# Fitting an antibody to the loops and strands of a bacterial NUDIX hydrolase

A site that mixes charged side chains, aromatic rings and glycine-rich loops poses an awkward chemical problem. A binder has to cover the greasy surfaces while replacing the hydrogen bonds that nearby polar groups would otherwise make with water. Here that site belonged to a bacterial NUDIX hydrolase, and the binder was an antibody Fv.

Target sequence: MIFSGPKVGVGVVVERQGRVLVGQRRGSHGQGHWALPGGHLEAGECPLACAQRELAEETGLQLDEPRLVAVSNDLYPEGLHYLTLFVTGTLGEGEPRCLEPQKCAGWHWFEWDQIPEPRFLSLDNLLHRPLLKPR

Starting antibody: VH: EVQLLESGGGLVQPGGSLRLTCATSGFDDDSSLLSWVRQAPGKGLEWVSSYLVSRGSTYYADSVKGRFTISRDNSKSTLSLHMNSLRAEDSALYFCAKRNIDPLDVDDKDSWGQGTLVTVSS VL: DIQMTQSPSTLSASVGDRVTITCRASQSIDYDLAWYQQKPGKAPKLLIYTADNLQSGVPSRFSGSGSGTEFTLTISSLQPDDFATYYCQHYYRLPYTFGQGTKVEIK

In silico complex, binder last:
């Protein structure tokens, strides 16, 4: 029997002038919900490197000096379970591009208290139920 | 790539039993929903049963509850449908299907086998 | 269980026609809807996932729209290869049920 344990995801918290980057999901469960850039932690991959990779793949932005800032426990429908690691860092120059339009409807900057609803589970848990509080 | 191959279909009398199998070689993991879907001649697609790999949970259409049992052998990557008390209405082409239900995964949304034919006739 | 209802059941059309097929869910399924094409004796082929996302390798004349309870599959200019039966399926929560199908026939 293959044991189905929790998986690890990475969410990327990028900020400019007090605003955070979020986009509306496409192509998967939770389409239309607002989410951070991110994805699966792959086998053998450091979570900090995962955050850099996902941000670059999805937006073309470079994340420097990545650091872990929060954790959430995400219980998705159908019994899927993720522990999500939230990584931030210093953002390079340029504006986010929508490099994976089948996965995201575009990237937008919002103040933390003005992020629109509905929100994807990991983002909602980050905002309301983190296991490790952001600094 | 996931390859799905059904077998075990055949001709059976009403009240009889059959065991269908589906080899799920390739990409098969805890994000998989494995299903049997049937299609009677000239009719539409009908969901029959599903096995949710992450929880080991089983689901059945009302038309087959109590007569059919879905099971999975994880060590052999084999999905089975044990069909008992077969009726003429169960005659159909039976497809095995796999769907990735992980919300963080966007690759390979589903795969289908080519089906195995079950005929229930006197 | 969530019921899926397609219309029309059968549609006669000519090559070049714009074809529209609708699917109604008995309750909201958000965007969790797939469209399949099926030809006799073959497995269903996924065309559209998550209501409006085109599957890789599917011609751009196919498109999907809708959310909640009402969904539409559109073929902008019908081709000979498109005469087939089309099914919607939701995957909002188990069980993932199908519509009754729409057969697109040559006029």
């Amino acid at each position: 029997m293959i044991f189905s344990g929790p998986k690890v995801g990475v969410g990327v918290v990028v900020e400019r002038q007090g605003r955070v980057l979020v986009g509306q999901r496409r192509g998967s469960h939770g389409q239309g919900h607002w989410a951070l850039p991110g994805g699966h932690l792959e086998a053998g991959e450091c979570p900090l490197a995962c955050a850099q990779r996902e941000l670059a793949e999805e937006t073309g932005l470079q994340l420097d000096e990545p650091r872990l800032v929060a954790v959430s426990n995400d219980l998705y429908p159908e019994g899927l379970h993720y522990l999500t690691l939230f990584v931030t860092g210093t953002l390079g120059e340029g504006e986010p591009r929508c490099l994976e339009p089948q996965k995201c409807a575009g990237w937008h900057w919002f103040e933390w208290d003005q992020i629109p609803e509905p929100r994807f589970l990991s983002l909602d848990n980050l905002l309301h139920r983190p296991l490790l509080k952001p600094r | 790539e996931v390859q799905l191959l059904e077998s075990g279909g055949g001709l059976v009398q009403p009240g009889g039993s059959l065991r269908l199998t589906c080899a799920t070689s390739g990409f098969d993991d805890d994000s998989s929903l494995l299903s049997w879907v049937r299609q009677a001649p000239g009719k539409g697609l009908e969901w029959v049963s599903s096995y949710l790999v992450s929880r080991g949970s089983t689901y059945y259409a009302d038309s087959v509850k109590g007569r059919f049992t879905i099971s999975r052998d994880n060590s052999k990557s084999t999905l089975s449908l044990h069909m008992n008390s077969l009726r003429a209405e169960d005659s159909a082409l039976y497809f095995c299907a796999k769907r990735n239900i992980d919300p963080l995964d966007v690759d390979d949304k589903d795969s289908w086998g080519q089906g195995t034919l079950v005929t229930v006739s006197s | 269980d969530i019921q899926m209802t397609q219309s029309p059941s059968t549609l006669s059309a000519s090559v070049g026609d714009r074809v529209t097929i609708t699917c109604r869910a008995s309750q909201s399924i958000d965007y969790d809807l797939a469209w399949y094409q099926q030809k006799p004796g073959k497995a269903p082929k996924l065309l559209i996932y998550t209501a409006d996302n085109l599957q890789s390798g599917v011609p751009s004349r196919f498109s999907g729209s809708g959310s909640g309870t009402e969904f539409t599959l559109t073929i902008s200019s019908l081709q000979p290869d498109d005469f087939a039966t089309y099914y919607c399926q939701h995957y909002y929560r188990l069980p993932y049920t199908f519509g009754q199908g729409t057969k697109v026939e040559i006029k």

All structures and binding effects were computed, and none was measured in an experiment. Each mutant was built on the best design so far, called the template, and compared with it. Antibody residues are marked heavy or light and numbered sequentially along each chain; residues without a chain name belong to the target.

## Light L94F

Light L94F was predicted to be deleterious. The original leucine, in CDR-L3, rested against target E78. With phenylalanine, the complex could not be modelled reliably, so poor accommodation of the larger ring was only a possible explanation. The template kept leucine.

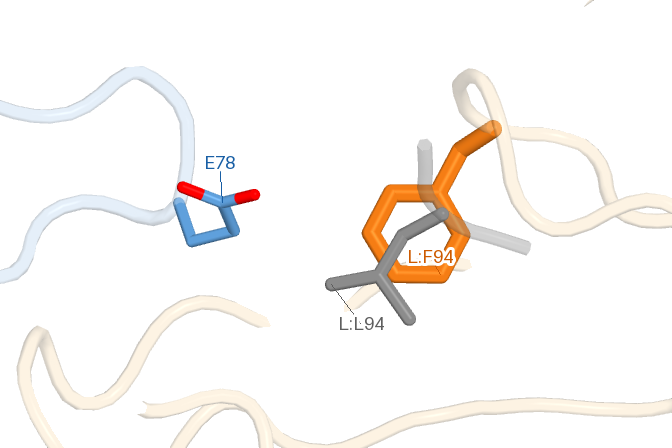
Light L94F beside target E78, with the old side chain in gray, the new one in orange and the target in blue. Throughout, dashed lines are the polar contacts of just the one model drawn; some don't hold up in repeat predictions, and the text doesn't count them.

## Heavy D102T and light D30F

Together, heavy D102T and light D30F were computed to be strongly unfavorable. Heavy D102, in CDR-H3, had formed a salt bridge with target K7 and both touched and hydrogen-bonded to Y82. Light D30, in CDR-L1, had only grazed Q31 and H33.

No dependable binding arrangement emerged, and the pair was dropped. Replacing a well-connected aspartate with a neutral, branched threonine seemed the likelier cause, but neither mutation was tested alone.

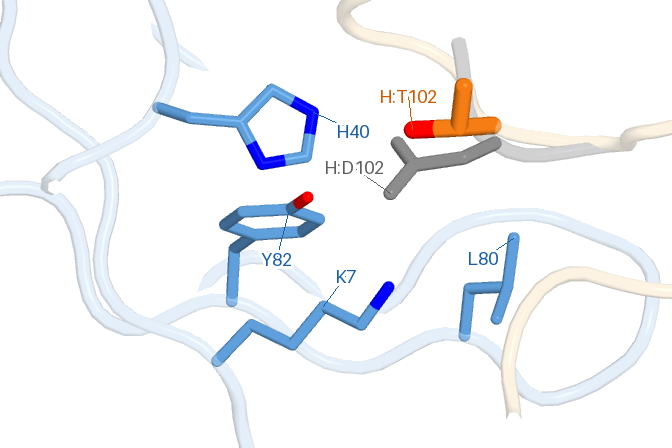
Heavy D102T overlaid on the earlier pose, with target K7, H40, L80 and Y82.

## Heavy D102N and heavy K109P

The combination of heavy D102N and heavy K109P was predicted to be neutral. Asparagine gave up the salt bridge to K7 but preserved the hydrogen bond to Y82, lay against L80 and bonded to H29 through its backbone. Neither residue at heavy 109 contacted the target consistently.

Because asparagine resembles aspartate in shape, this suggested that geometry and hydrogen bonding might matter more than charge at heavy 102. The template stayed unchanged.

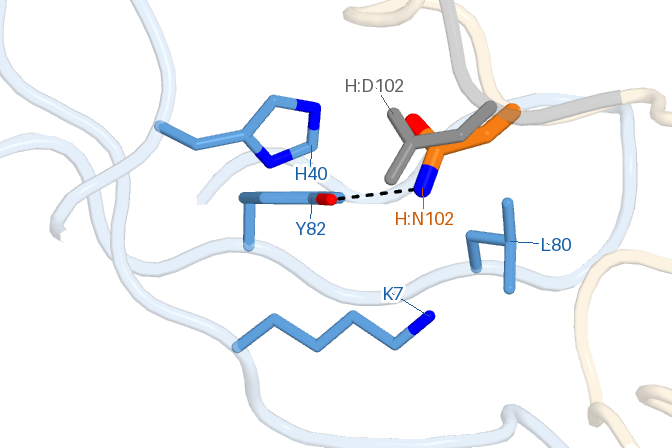
Heavy D102N among target K7, H40, L80 and Y82.

## Heavy G56R and light T50P

Heavy G56R with light T50P was predicted to be beneficial. In CDR-L2, proline retained threonine's contacts with G27 and Q31, including the backbone hydrogen bond to Q31, and also reached S28. Its rigid ring may have suited this loop of small target residues.

Heavy 56 had no lasting target contact before or after, yet its CDR-H2 neighbors gained some: heavy S54 with S4 and G79, and heavy R55 with M1. A few contacts elsewhere disappeared. Either mutation could have supplied the gain, and both entered the template.

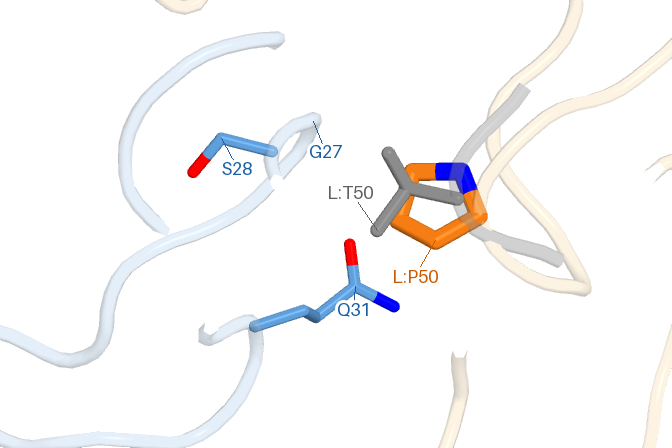
Light T50P next to target G27, S28 and Q31.

## Light Y49F

On its own, light Y49F was predicted to be neutral. This framework tyrosine only brushed S28 and H29, and phenylalanine made similarly faint contact with G27. The hydroxyl apparently contributed little in this setting, although some hydrogen bonds elsewhere were lost. The mutation was not carried forward.

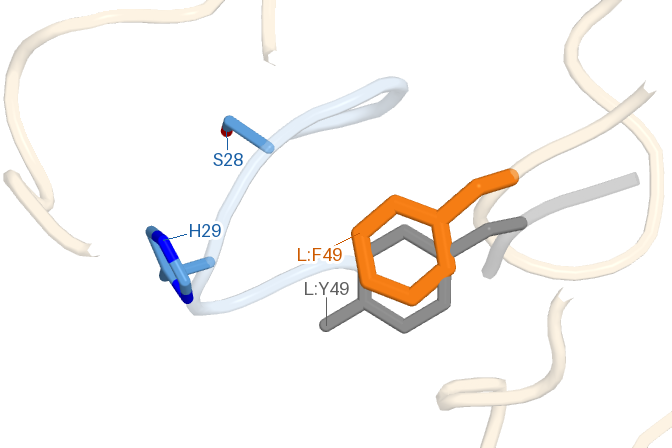
Light Y49F with target S28 and H29.

## Heavy V106F

Heavy V106F was computed to be favorable. Valine at this CDR-H3 position touched S28 and K103, and phenylalanine extended that coverage to G27. Nearby, the backbone of heavy D102 gained a hydrogen bond to S28, while contacts around CDR-H1 and CDR-H2 rearranged.

As a single mutation, it could take the credit. A plausible reason was that a broad ring can lie close against glycine, which has no side chain in the way. This mutant became the template.

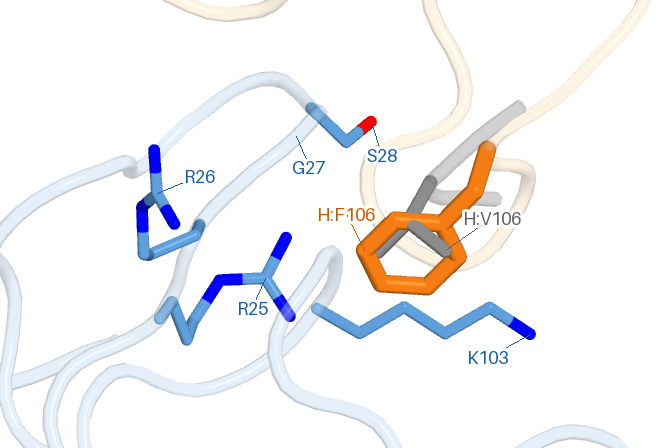
Heavy V106F alongside target R25, R26, G27, S28 and K103.

## Light Y49F and light Y91N

Pairing light Y49F with light Y91N was predicted to be beneficial. In this template, light Y49 leaned on S28 and hydrogen-bonded to H29; phenylalanine lay against both without that bond. In CDR-L3, light Y91 had lacked a stable contact, whereas asparagine just reached H29. Heavy D102 lost a hydrogen bond to H40.

These contacts did not readily explain the gain. The earlier neutral result for light Y49F pointed toward light Y91N or the combination, though the template had since changed. Both mutations were kept.

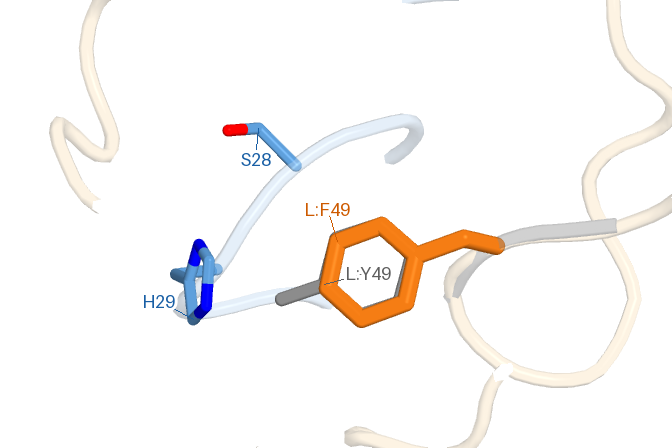
Light Y49F near target S28 and H29.

## Heavy R55I and light N53S

Heavy R55I plus light N53S was predicted to be strongly deleterious. The CDR-H2 arginine had lain along E78 and G79, while isoleucine merely skimmed G79 and the target's N-terminus. Light N53 had touched G27 and bonded to the Q102 backbone; serine bonded to the G27 backbone and Q31 instead.

The salt bridge from heavy D29 to K7 also vanished. The new hydrogen bonds apparently could not offset these losses, and the pair was discarded.

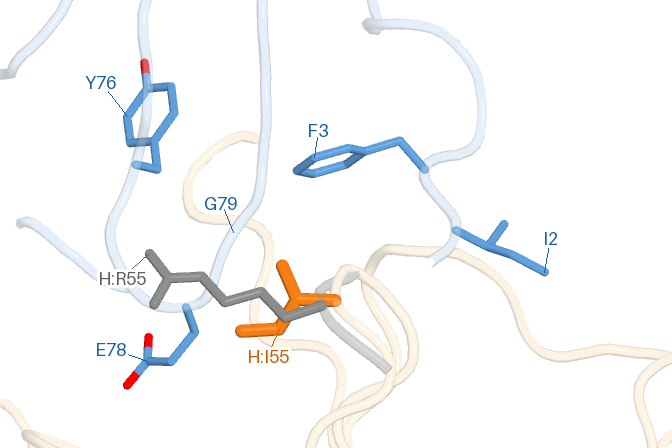
Heavy R55I with target I2, F3, Y76, E78 and G79.

## Heavy R55K and light D52K

The mutant carrying heavy R55K and light D52K was computed to be highly unfavorable. Lysine at heavy 55 stayed against G79 and bonded to the P77 backbone, but lost arginine's contact with E78. At light 52, reversing the charge removed a hydrogen bond to Q31 with nothing in return.

Heavy P103, heavy F106 and heavy K109 also lost contacts with S28. With both regions disturbed, neither mutation could be blamed alone, and the template stood.

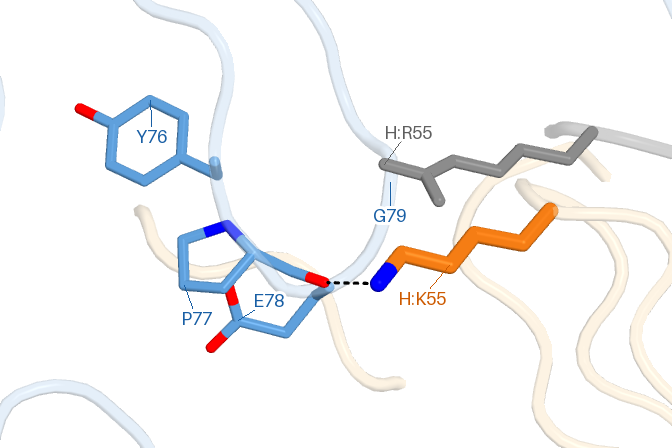
Heavy R55K beside target Y76, P77, E78 and G79.

## Heavy D30N and heavy I101Y

Heavy D30N and heavy I101Y were jointly computed to be favorable. In CDR-H1, asparagine maintained the contact with S4 and added a hydrogen bond to the G5 backbone. In CDR-H3, tyrosine sat against E78 as isoleucine had, and also bonded to its backbone. Elsewhere, heavy S31 bonded to K7, heavy R55 formed a salt bridge with E78, and heavy P103 met L80.

Both new side chains can donate hydrogen bonds, unlike those they replaced, which may have suited the exposed target backbone. The pair joined the template.

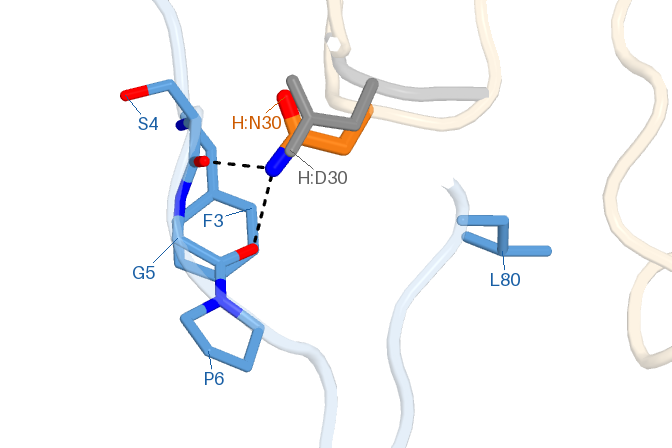
Heavy D30N among target F3, S4, G5, P6 and L80.

## Heavy N30R

Heavy N30R was predicted to be severely deleterious. Arginine held neither of asparagine's contacts with S4 and G5, and the antibody shifted on the target. Heavy D29 and heavy S31 lost K7, while heavy L52 lost E78. A long, positive side chain probably fitted poorly in this region near target K7. Asparagine stayed.

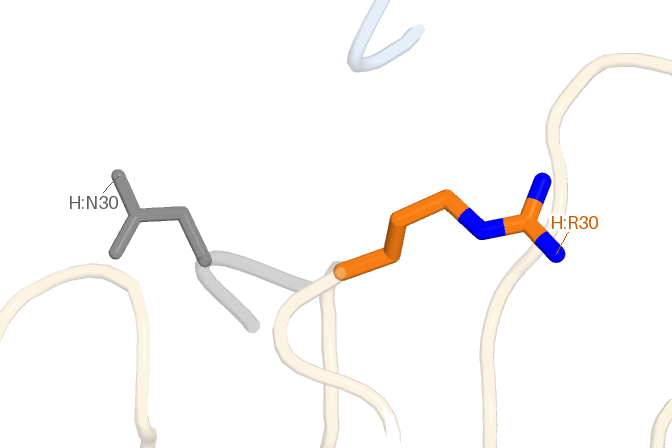
Heavy N30R with the old binder overlaid on the new pose and no target residue close enough to draw.

## Heavy S54H and heavy D105Q

Combining heavy S54H with heavy D105Q was computed to be strongly unfavorable. The serine had bonded to the E78 backbone and nestled against G79. The aspartate had bonded to H40 and, through its own backbone, to S28.

Neither replacement engaged the target steadily, and the antibody moved. Both were larger, so crowding at either position was a reasonable guess. Neither was retained.

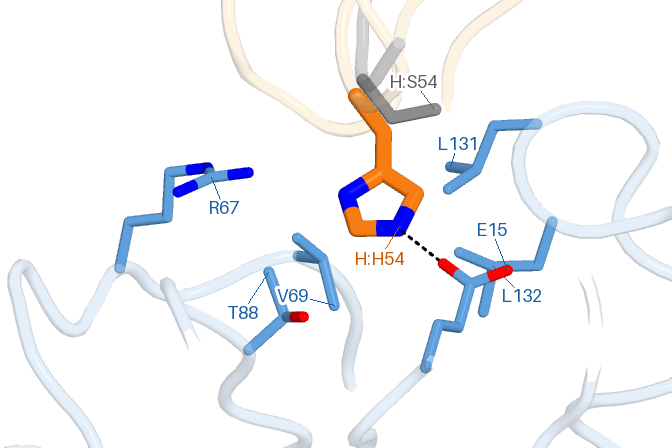
Heavy S54H with the old binder overlaid on the new pose, showing target E15, R67, V69, T88, L131 and L132.

## Heavy L52S and light D52N

Heavy L52S together with light D52N was predicted to be deleterious. Serine exchanged leucine's packing against E78 for a hydrogen bond to its backbone, and the salt bridge from heavy R55 to E78 disappeared. Asparagine at light 52 still bonded to Q31.

Looser packing around E78 may have been responsible, although removing the light-chain charge could also have mattered. The template was unchanged.

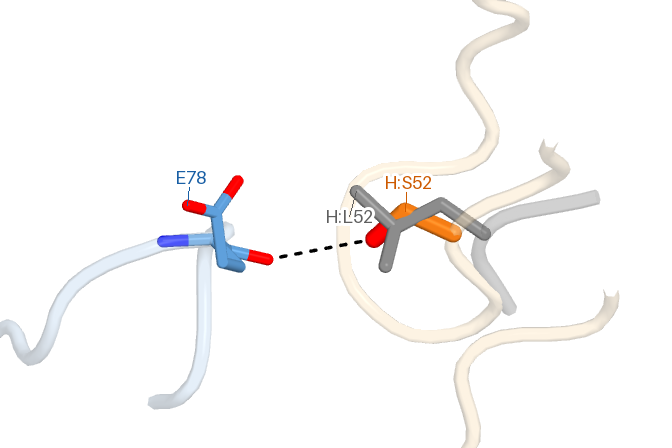
Heavy L52S next to target E78.

## Heavy D102I and heavy F106T

Heavy D102I with heavy F106T was computed to be highly unfavorable. Isoleucine could not reproduce aspartate's polar bonds to K7 and Y82, and threonine lacked the ring that had covered G27, S28 and K103. The mutant could not be placed on the target with confidence, so these explanations rested on the template's contacts. It was set aside.

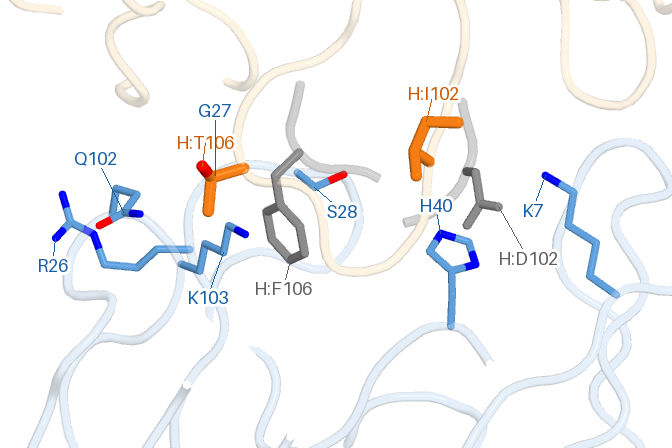
Heavy D102I and heavy F106T overlaid on the earlier pose, with target K7, R26, G27, S28, H40, Q102 and K103.

## Heavy D29E and light Y96H

The pair heavy D29E and light Y96H was predicted to be deleterious. Aspartate had formed a salt bridge with K7, but the longer glutamate found no steady partner, and heavy D28 took up the lysine instead. Histidine at light 96 lost tyrosine's glancing contact with H29.

The salt bridge from heavy R55 to E78 and the hydrogen bond from heavy D105 to H40 also went, suggesting a wider disturbance. Neither mutation was adopted.

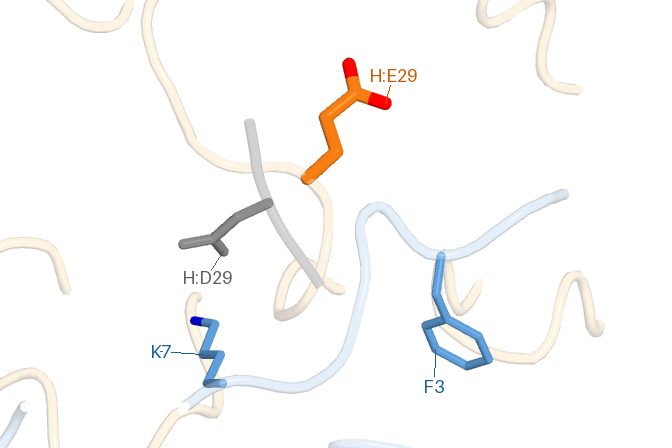
Heavy D29E near target F3 and K7.

## The resulting design and what the target asked for

The best design carried heavy D30N, G56R, I101Y and V106F, together with light Y49F, T50P and Y91N. It was computed to be far more favorable than the starting antibody, with a confidently modelled interface.

Its sequence: VH: EVQLLESGGGLVQPGGSLRLTCATSGFDDNSSLLSWVRQAPGKGLEWVSSYLVSRRSTYYADSVKGRFTISRDNSKSTLSLHMNSLRAEDSALYFCAKRNYDPLDFDDKDSWGQGTLVTVSS VL: DIQMTQSPSTLSASVGDRVTITCRASQSIDYDLAWYQQKPGKAPKLLIFPADNLQSGVPSRFSGSGSGTEFTLTISSLQPDDFATYYCQHNYRLPYTFGQGTKVEIK

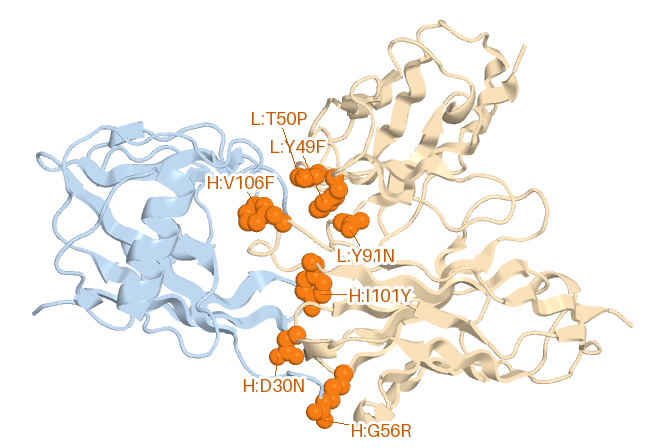
The whole final complex, with the target in pale blue, the binder in pale orange and side chains that differ from the start as orange spheres.

The predictions favored an interface centered on CDR-H3. Heavy P103 and heavy L104, neither of which was varied, supplied nonpolar surface against Y76, L80, Y82 and F120. Heavy 102 appeared to need a compact polar side chain for Y82, either aspartate or asparagine, while heavy 106 benefited from an aromatic ring against G27, S28 and K103.

Around that center, the favored design enclosed E78 and G79 with heavy L52, a small heavy S54, a positive heavy R55, an aromatic heavy Y101 and light L94. Short polar side chains at heavy 29 to 31 met S4, G5 and K7. Light F49 and light P50 covered the loop from G27 to Q31, with light D52 adding a hydrogen bond.

The predictions argued directly against arginine at heavy 30 and phenylalanine at light 94. Less certainly, because the mutations came in pairs, they disfavored threonine or isoleucine at heavy 102, longer side chains at heavy 29, 54 or 105, replacing heavy L52 or heavy R55, and a positive charge at light 52.